The starting design is a 125-residue nanobody that sits against a bacterial cold-shock domain (CSD) protein, mainly through its CDR3 loop. All structures and binding effects described here come from computation, and none has been measured. Residues are numbered sequentially along each chain, not by an antibody scheme.

Target: MKGTVELFNEAKGFGFIKPDEGEKHLIVQRGNIIAPSHSLIEGQRVEFEIIQGEKGLEAVKVNIL

Starting design: DVQLVESGGGLVNPGGSLRLSCAASGRTSIIYYMGWFRQAPGKEREFVVAIGRDGRTKDAVSLEGRFTISRDNAKNTVYLQINSLRPEDTAVYYCASNLSSDPSYAVLIEYYVYWGQGTLVTVSS

Predicted structure:
């Protein structure tokens, strides 16, 4: 899936991704970001998968496009 | 960014009622859940109730339904109706917002990213 980073909270180590399709906003944890920085910036285009995590739905295998 | 402003706090007698308001402004289109939290003296901030963009509500079971959330979409405002007030309800009440659309995250304080300054509710004896 592809989407856009809405917010990434560096201090807390998580952010939110809006998929290109649908109105759902997904949580992304730092540990699921496939990039050297292990970080995202608002507005970045990303590719990801959705899983049912322990707390709820989350984005995983997040790659910066 | 999002700004949240609470109002309506004050001194009330036990058994009374109070309505708090939280007005949201700025980039409000990214908000999915609006929630109320409270922090009593010497205690950690705790979840009270939240309402989603779709009108679904989640409440803390321990509060026995005395706390009701509602929203006015035209004003970007949520309200907290507190009934049958008890001395243990004395706290600073905070409005907060969550961007996740998954209701499982709506009760989890760590995923609320925008916070108001708080409004004090004091229940006298």
């Amino acid at each position: 899936m592809k989407g856009t980073v809405e917010l990434f909270n560096e201090a807390k180590g998580f952010g939110f991704i809006k998929p290109d399709e649908g109105e759902k906003h997904l949580i992304v944890q730092r540990g699921n970001i496939i990039a050297p920085s292990h970080s995202l910036i608002e507005g970045q285009r990303v590719e990801f998968e959705i899983i049912q995590g322990e707390k709820g739905l989350e984005a995983v295998k997040v790659n910066i496009l | 960014d999002v700004q949240l402003v609470e109002s309506g706090g004050g001194l009330v007698n036990p058994g009374g009622s109070l309505r708090l308001s939280c007005a949201a402004s700025g980039r409000t289109s990214i908000i999915y859940y609006m929630g109320w939290f409270r922090q009593a003296p010497g205690k950690e901030r705790e979840f009270v109730v939240a309402i989603g963009r779709d009108g679904r509500t989640k409440d803390a079971v321990s509060l026995e339904g005395r706390f009701t959330i509602s929203r006015d979409n035209a004003k970007n405002t949520v309200y907290l109706q507190i009934n049958s007030l008890r001395p243990e309800d004395t706290a600073v009440y905070y409005c907060a917002s969550n961007l996740s659309s998954d209701p499982s995250y709506a009760v989890l304080i760590e995923y609320y990213v925008y916070w108001g300054q708080g409004t004090l509710v004091t229940v006298s004896s």

Binder residues L99, S100, Y111 and V113 cover a hydrophobic strand surface formed by target L7, F14, F16 and I27. Binder S101, D102 and Y105 hydrogen-bond to the target backbone, while salt bridges join binder E110 to target K55 and, in CDR1, binder R27 to target E42. Each variant is built on and compared with the reference, the best design so far. All edits are to the binder.

The first variant is S101→Q, at a serine that lies against target K24 and hydrogen-bonds to the backbone of target H25. Predicted affinity after this edit stands below that of the reference. Glutamine keeps the K24 contact and bonds to the target's E23 backbone, but binder positions 99 and 101 both lose their hydrogen bonds to H25. The flexible polar side chain may offer too little in exchange.

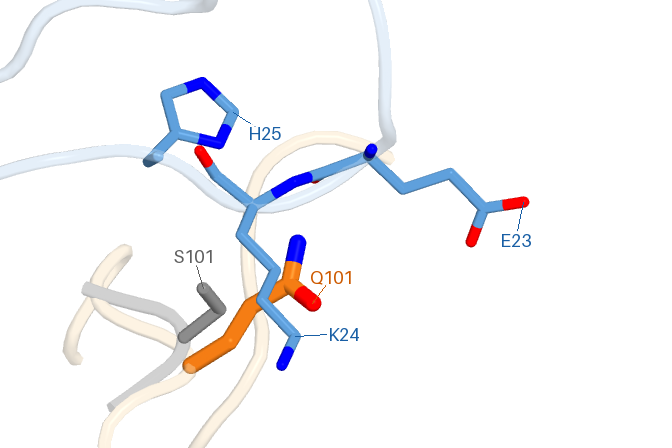
S101→Q beside target E23, K24 and H25, with the old side chain gray, the new one orange and target residues blue. Here and below, any dashes link polar atoms that lie close in one sampled model; the discussion ignores those that don't recur across predictions.

S100→N replaces a serine that rests on target F16 and I27. This variant's modelled affinity appears far lower than the reference's. No reliable binding arrangement emerges, so its contacts cannot be read. A larger polar group may be hard to accommodate against these hydrophobic residues.

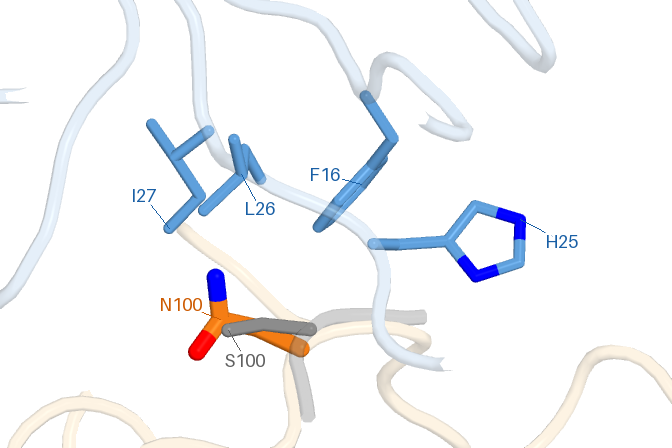
S100→N with target F16, H25, L26 and I27.

S101→W returns to the serine beside target K24 and H25. The edit is predicted to boost affinity, and the variant becomes the reference. Tryptophan contacts target K24 and L57, and binder L99 gains contact with target E6 and H25. The hydrogen bonds to H25 disappear, as they do with glutamine, which suggests that a broad ring can repay their loss by burying nonpolar surface.

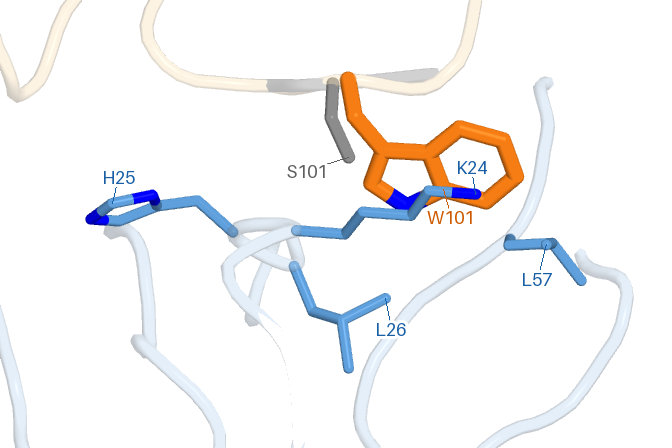
S101→W with target K24, H25, L26 and L57.

In S104→L + Y111→F, the serine only grazes target K55 and G56, while the tyrosine contacts target F14, I27 and K55 and hydrogen-bonds to Q29 and K55. The predictions class this pair as strongly affinity-reducing. Leucine settles against K55 and G56, and phenylalanine keeps the ring contacts without the hydrogen bonds. The missing hydroxyl or the added bulk at 104 could be responsible, but the variant does not separate them.

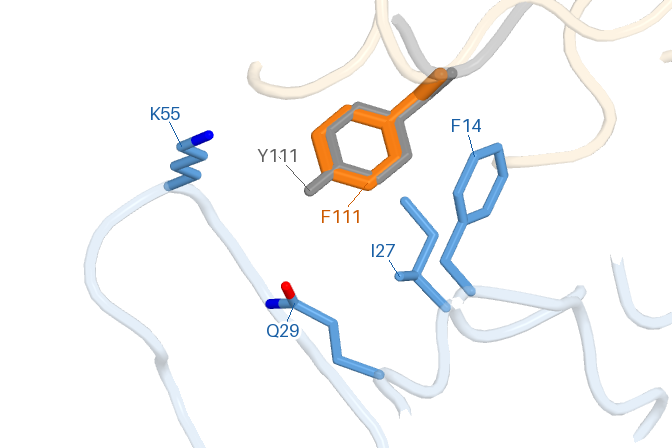
Y111→F with target F14, I27, Q29 and K55.

Y111→V edits the same tyrosine alone, with its ring on target F14 and I27 and its bonds to Q29 and K55. The computed result is a probable impairment of binding. Valine still reaches F14 and I27 but loses Q29 and K55, and a new contact between binder Y114 and target L7 does not compensate. Tyrosine seems to suit this site by spanning both the hydrophobic surface and its polar rim.

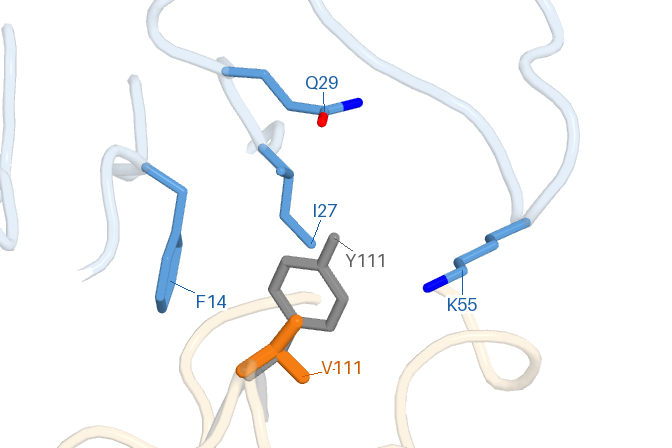
Y111→V with target F14, I27, Q29 and K55.

L108→F changes a leucine that leans on target K55. Put simply, the binder is expected to hold the target less tightly. Phenylalanine touches the same lysine and binder Y105 gains target L57, but the salt bridge from binder R27 to target E42 and the bond from binder Y111 to target Q29 are lost. The ring may shift the binder while finding no new partner itself.

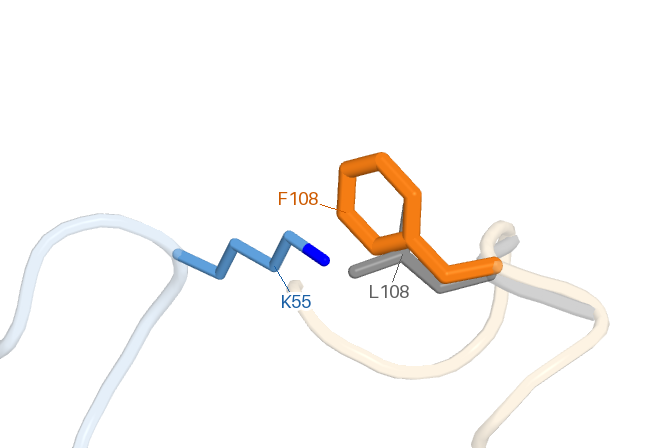
L108→F with target K55.

V113→F enlarges a valine seated among target L7, F14 and F16. Affinity after this edit is modelled far below that of the reference. The ring retains those neighbours and extends to target F8 and N9. More contact is therefore no guarantee of a better fit, and the site is probably too confined for an aromatic side chain.

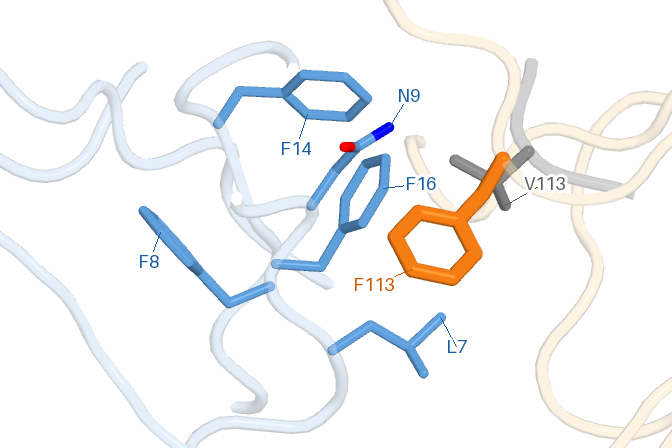
V113→F with target L7, F8, N9, F14 and F16.

L108→D + E110→W alters two residues facing target K55, the leucine by nonpolar contact and the glutamate by a salt bridge. The variant's predicted affinity is higher than the reference's, and both edits are carried forward. Aspartate takes over the salt bridge, while tryptophan lies against target K12 and F14 and makes a backbone hydrogen bond with K12. Binder S104 also engages K55, and binder Y114 reaches target L7. Moving the charge plausibly frees position 110 to cover more surface, although neither edit can be credited alone here.

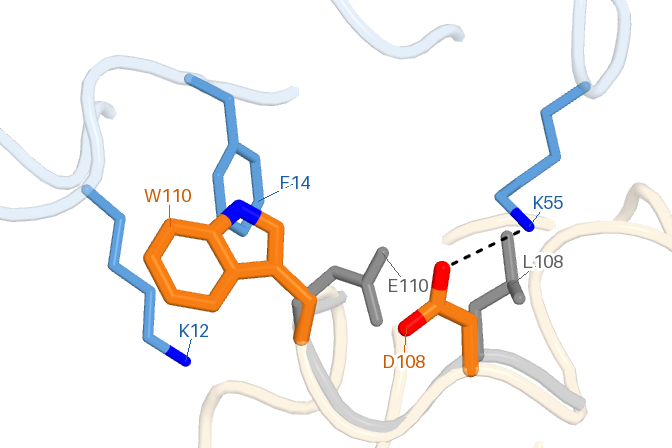
L108→D + E110→W with target K12, F14 and K55.

Y105→F + D108→L edits a tyrosine that contacts target I27, K55 and G56 and bonds to the L57 backbone, together with the aspartate paired with K55. These edits are predicted to compromise affinity. Phenylalanine keeps the ring contacts and adds target E58, and leucine stays against K55, but the hydrogen bond and salt bridge are gone. Either polar loss could account for the decline.

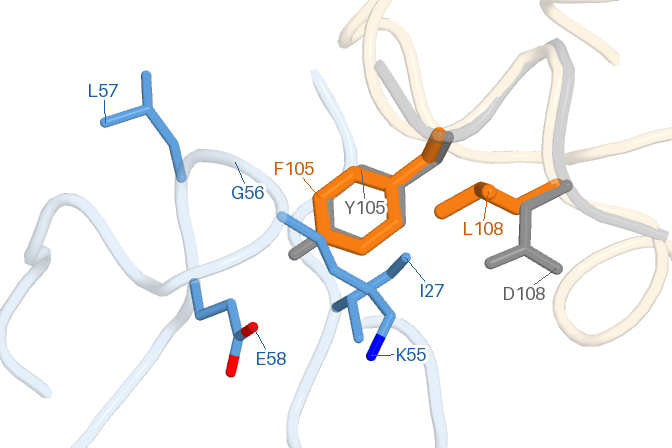
Y105→F + D108→L with target I27, K55, G56, L57 and E58.

S104→G removes the side chain of a serine that now touches target K55 and bonds to its backbone. The edit is classed as affinity-enhancing in the predictions, and this variant becomes the reference. Glycine hardly meets K55, but its neighbours rearrange. Binder W101 moves from target L57 to E23, binder D102 gains target G56, and binder Y105 trades its bond to the target's L57 backbone for one to E58. Glycine's small size and backbone freedom may let the loop settle more favorably.

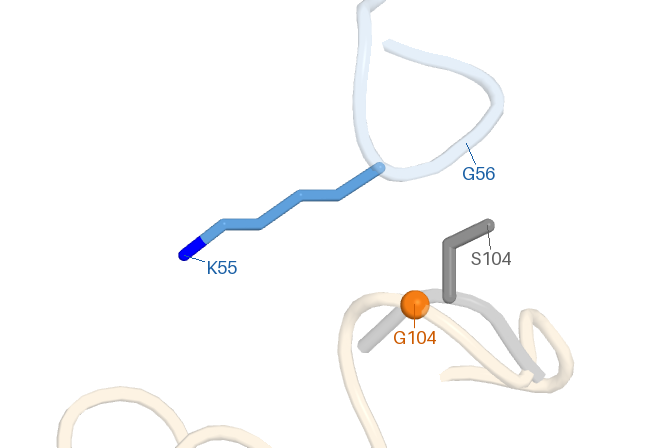
S104→G with target K55 and G56.

G104→P replaces that glycine, which only brushes target K55. The modelled effect on binding is a probable impairment. Proline makes fuller contact with K55, but binder W101 returns from target E23 to L57 and binder Y105 loses its bond to target E58. The rigid ring seems to undo part of the arrangement that glycine allows.

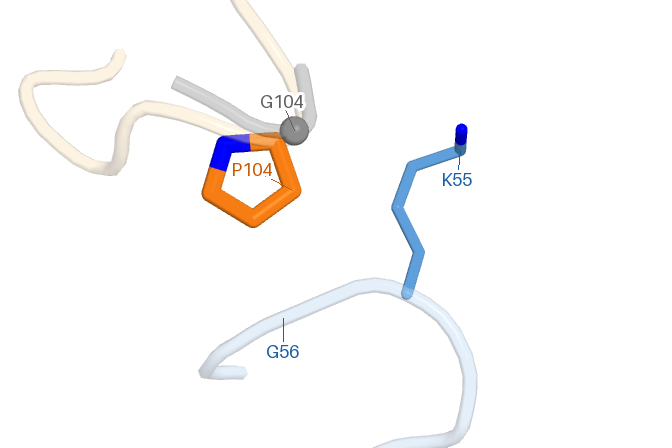
G104→P with target K55 and G56.

L99→H changes a leucine in contact with target E6, L7, F16 and H25. In short, the binder is predicted to stick far less tightly. Histidine retains only L7 and F16, and despite gains at binder S100 and Y111, binder I30, W101 and V113 lose contact with target E6, E23 and F16, respectively. A flat, polar ring probably fits this largely hydrophobic site poorly and displaces its neighbours.

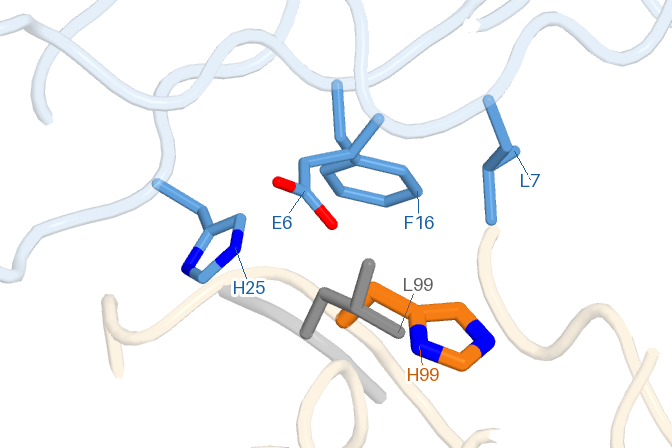
L99→H with target E6, L7, F16 and H25.

In R27→Y + D102→N, the arginine forms salt bridges with target E6 and E42, and the aspartate touches target G56 and bonds to the L57 backbone. Computed affinity after these edits stands far below that of the reference. Asparagine preserves the aspartate's contacts, whereas tyrosine merely skims E6. The lost salt bridges are the more visible explanation, but a cost from removing the charge at 102 cannot be excluded.

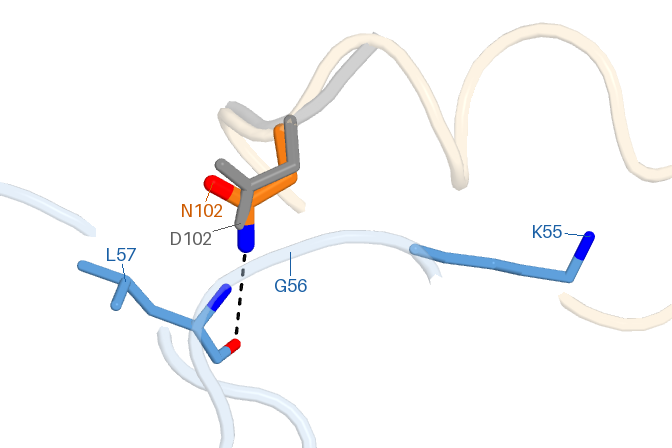
D102→N with target K55, G56 and L57.

V113→I adds a methylene group to the valine among target L7, F14 and F16. The variant's predicted affinity is about the same as the reference's, and valine stays. Isoleucine touches the same residues. Given the phenylalanine result, the site appears to tolerate a modest aliphatic extension but not a ring.

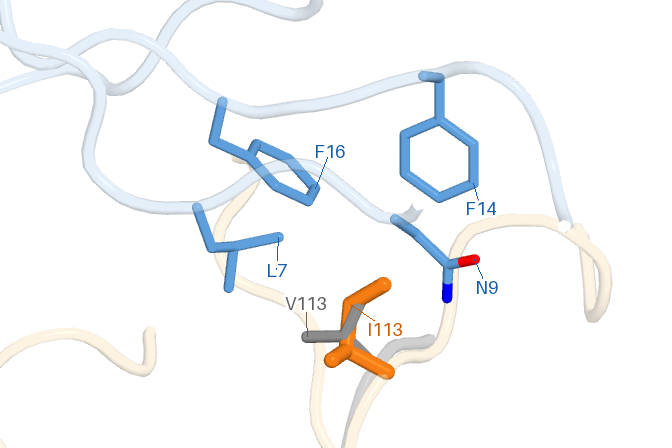
V113→I with target L7, N9, F14 and F16.

D108→L, this time alone, replaces the aspartate that forms a salt bridge with target K55. The edit compromises modelled affinity. Leucine rests against the lysine but cannot pair with its charge, and no other contact changes. This isolates a benefit of aspartate in the present background, most likely charge complementarity.

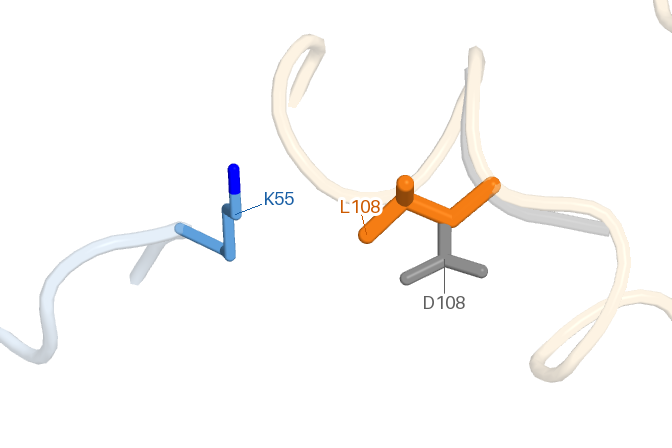
D108→L with target K55.

I30→F changes a CDR1 isoleucine that touches target E6. The predictions class it as strongly affinity-reducing. Phenylalanine also reaches target K18 and H25, but binder V113 loses target F16 and binder Y114 loses target L7. Bulk at this edge may lever CDR3 away from the hydrophobic surface.

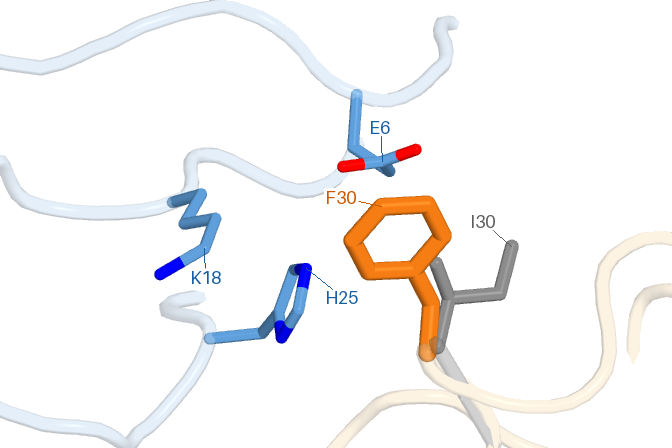
I30→F with target E6, K18 and H25.

G104→E places an acidic side chain where glycine scarcely touches target K55. The calculation points to a probable impairment of binding. Glutamate lies against the lysine without forming a salt bridge, and the contacts do not otherwise explain the result. As with serine and proline, the cost may lie in restricting the loop.

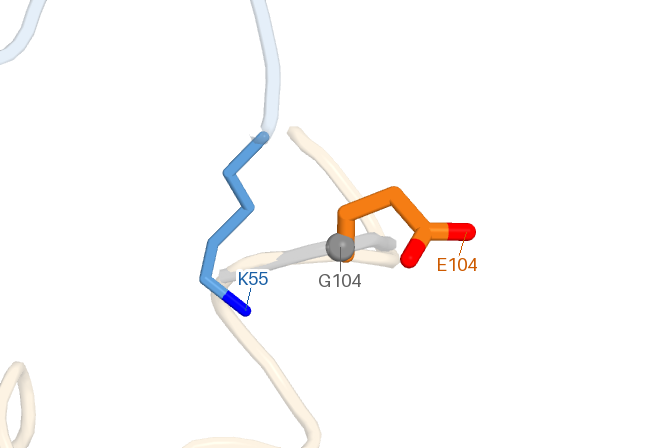
G104→E with target K55.

Y114→F removes the hydroxyl from a tyrosine that rests on target L7. Put simply, the binder is expected to hold about as tightly as before, and the reference is unchanged. Phenylalanine keeps the L7 contact, and binder L99 regains a backbone hydrogen bond with target H25. The hydroxyl appears dispensable here.

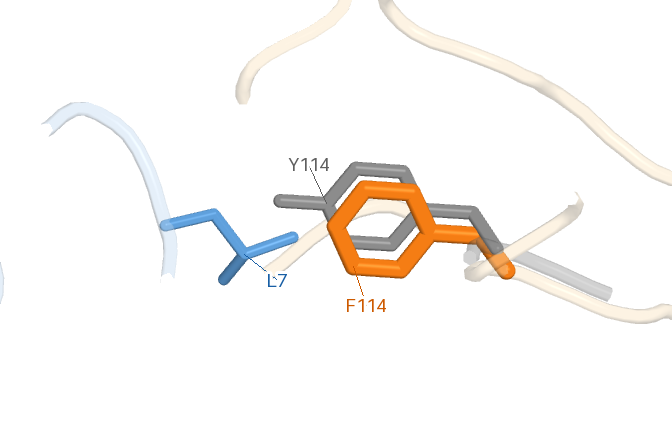
Y114→F with target L7.

The best design overall carries S101→W + S104→G + L108→D + E110→W. It is predicted to bind far better than the starting design, and its interface is modelled with confidence.

Final design: DVQLVESGGGLVNPGGSLRLSCAASGRTSIIYYMGWFRQAPGKEREFVVAIGRDGRTKDAVSLEGRFTISRDNAKNTVYLQINSLRPEDTAVYYCASNLSWDPGYAVDIWYYVYWGQGTLVTVSS

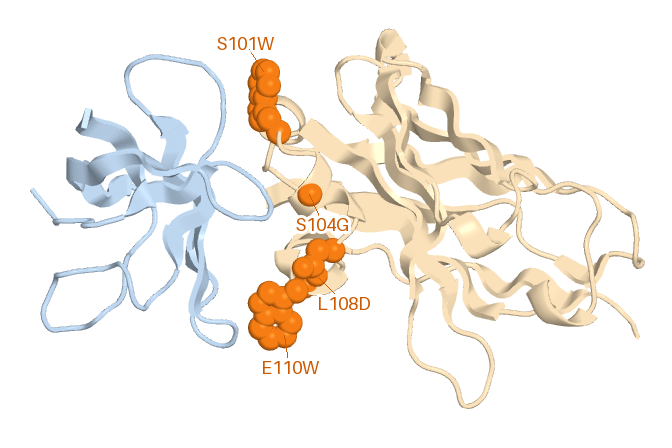
The final complex, with the target pale blue, the binder pale orange and side chains that differ from the start shown as orange spheres.

The predictions favor a binder that covers target L7, F14, F16 and I27 with closely fitting side chains: leucine at 99, a small serine at 100, tyrosine at 111, and valine or isoleucine at 113, with tyrosine or phenylalanine alongside at 114. At the rim they favor tryptophan at 101 against target E23 and K24, aspartate at 108 opposite target K55, and glycine at 104. The best design also places W110 on target K12 and F14, D102 and Y105 along target K55 to E58, and R27 against target E6 and E42, though these residues are only varied in pairs. The predictions disfavor phenylalanine at 30, 108 or 113, larger or more polar replacements at 99 and 100, valine at 111, and the side chains tried at 104. Added contacts seem to help only when the rest of the binder stays well seated.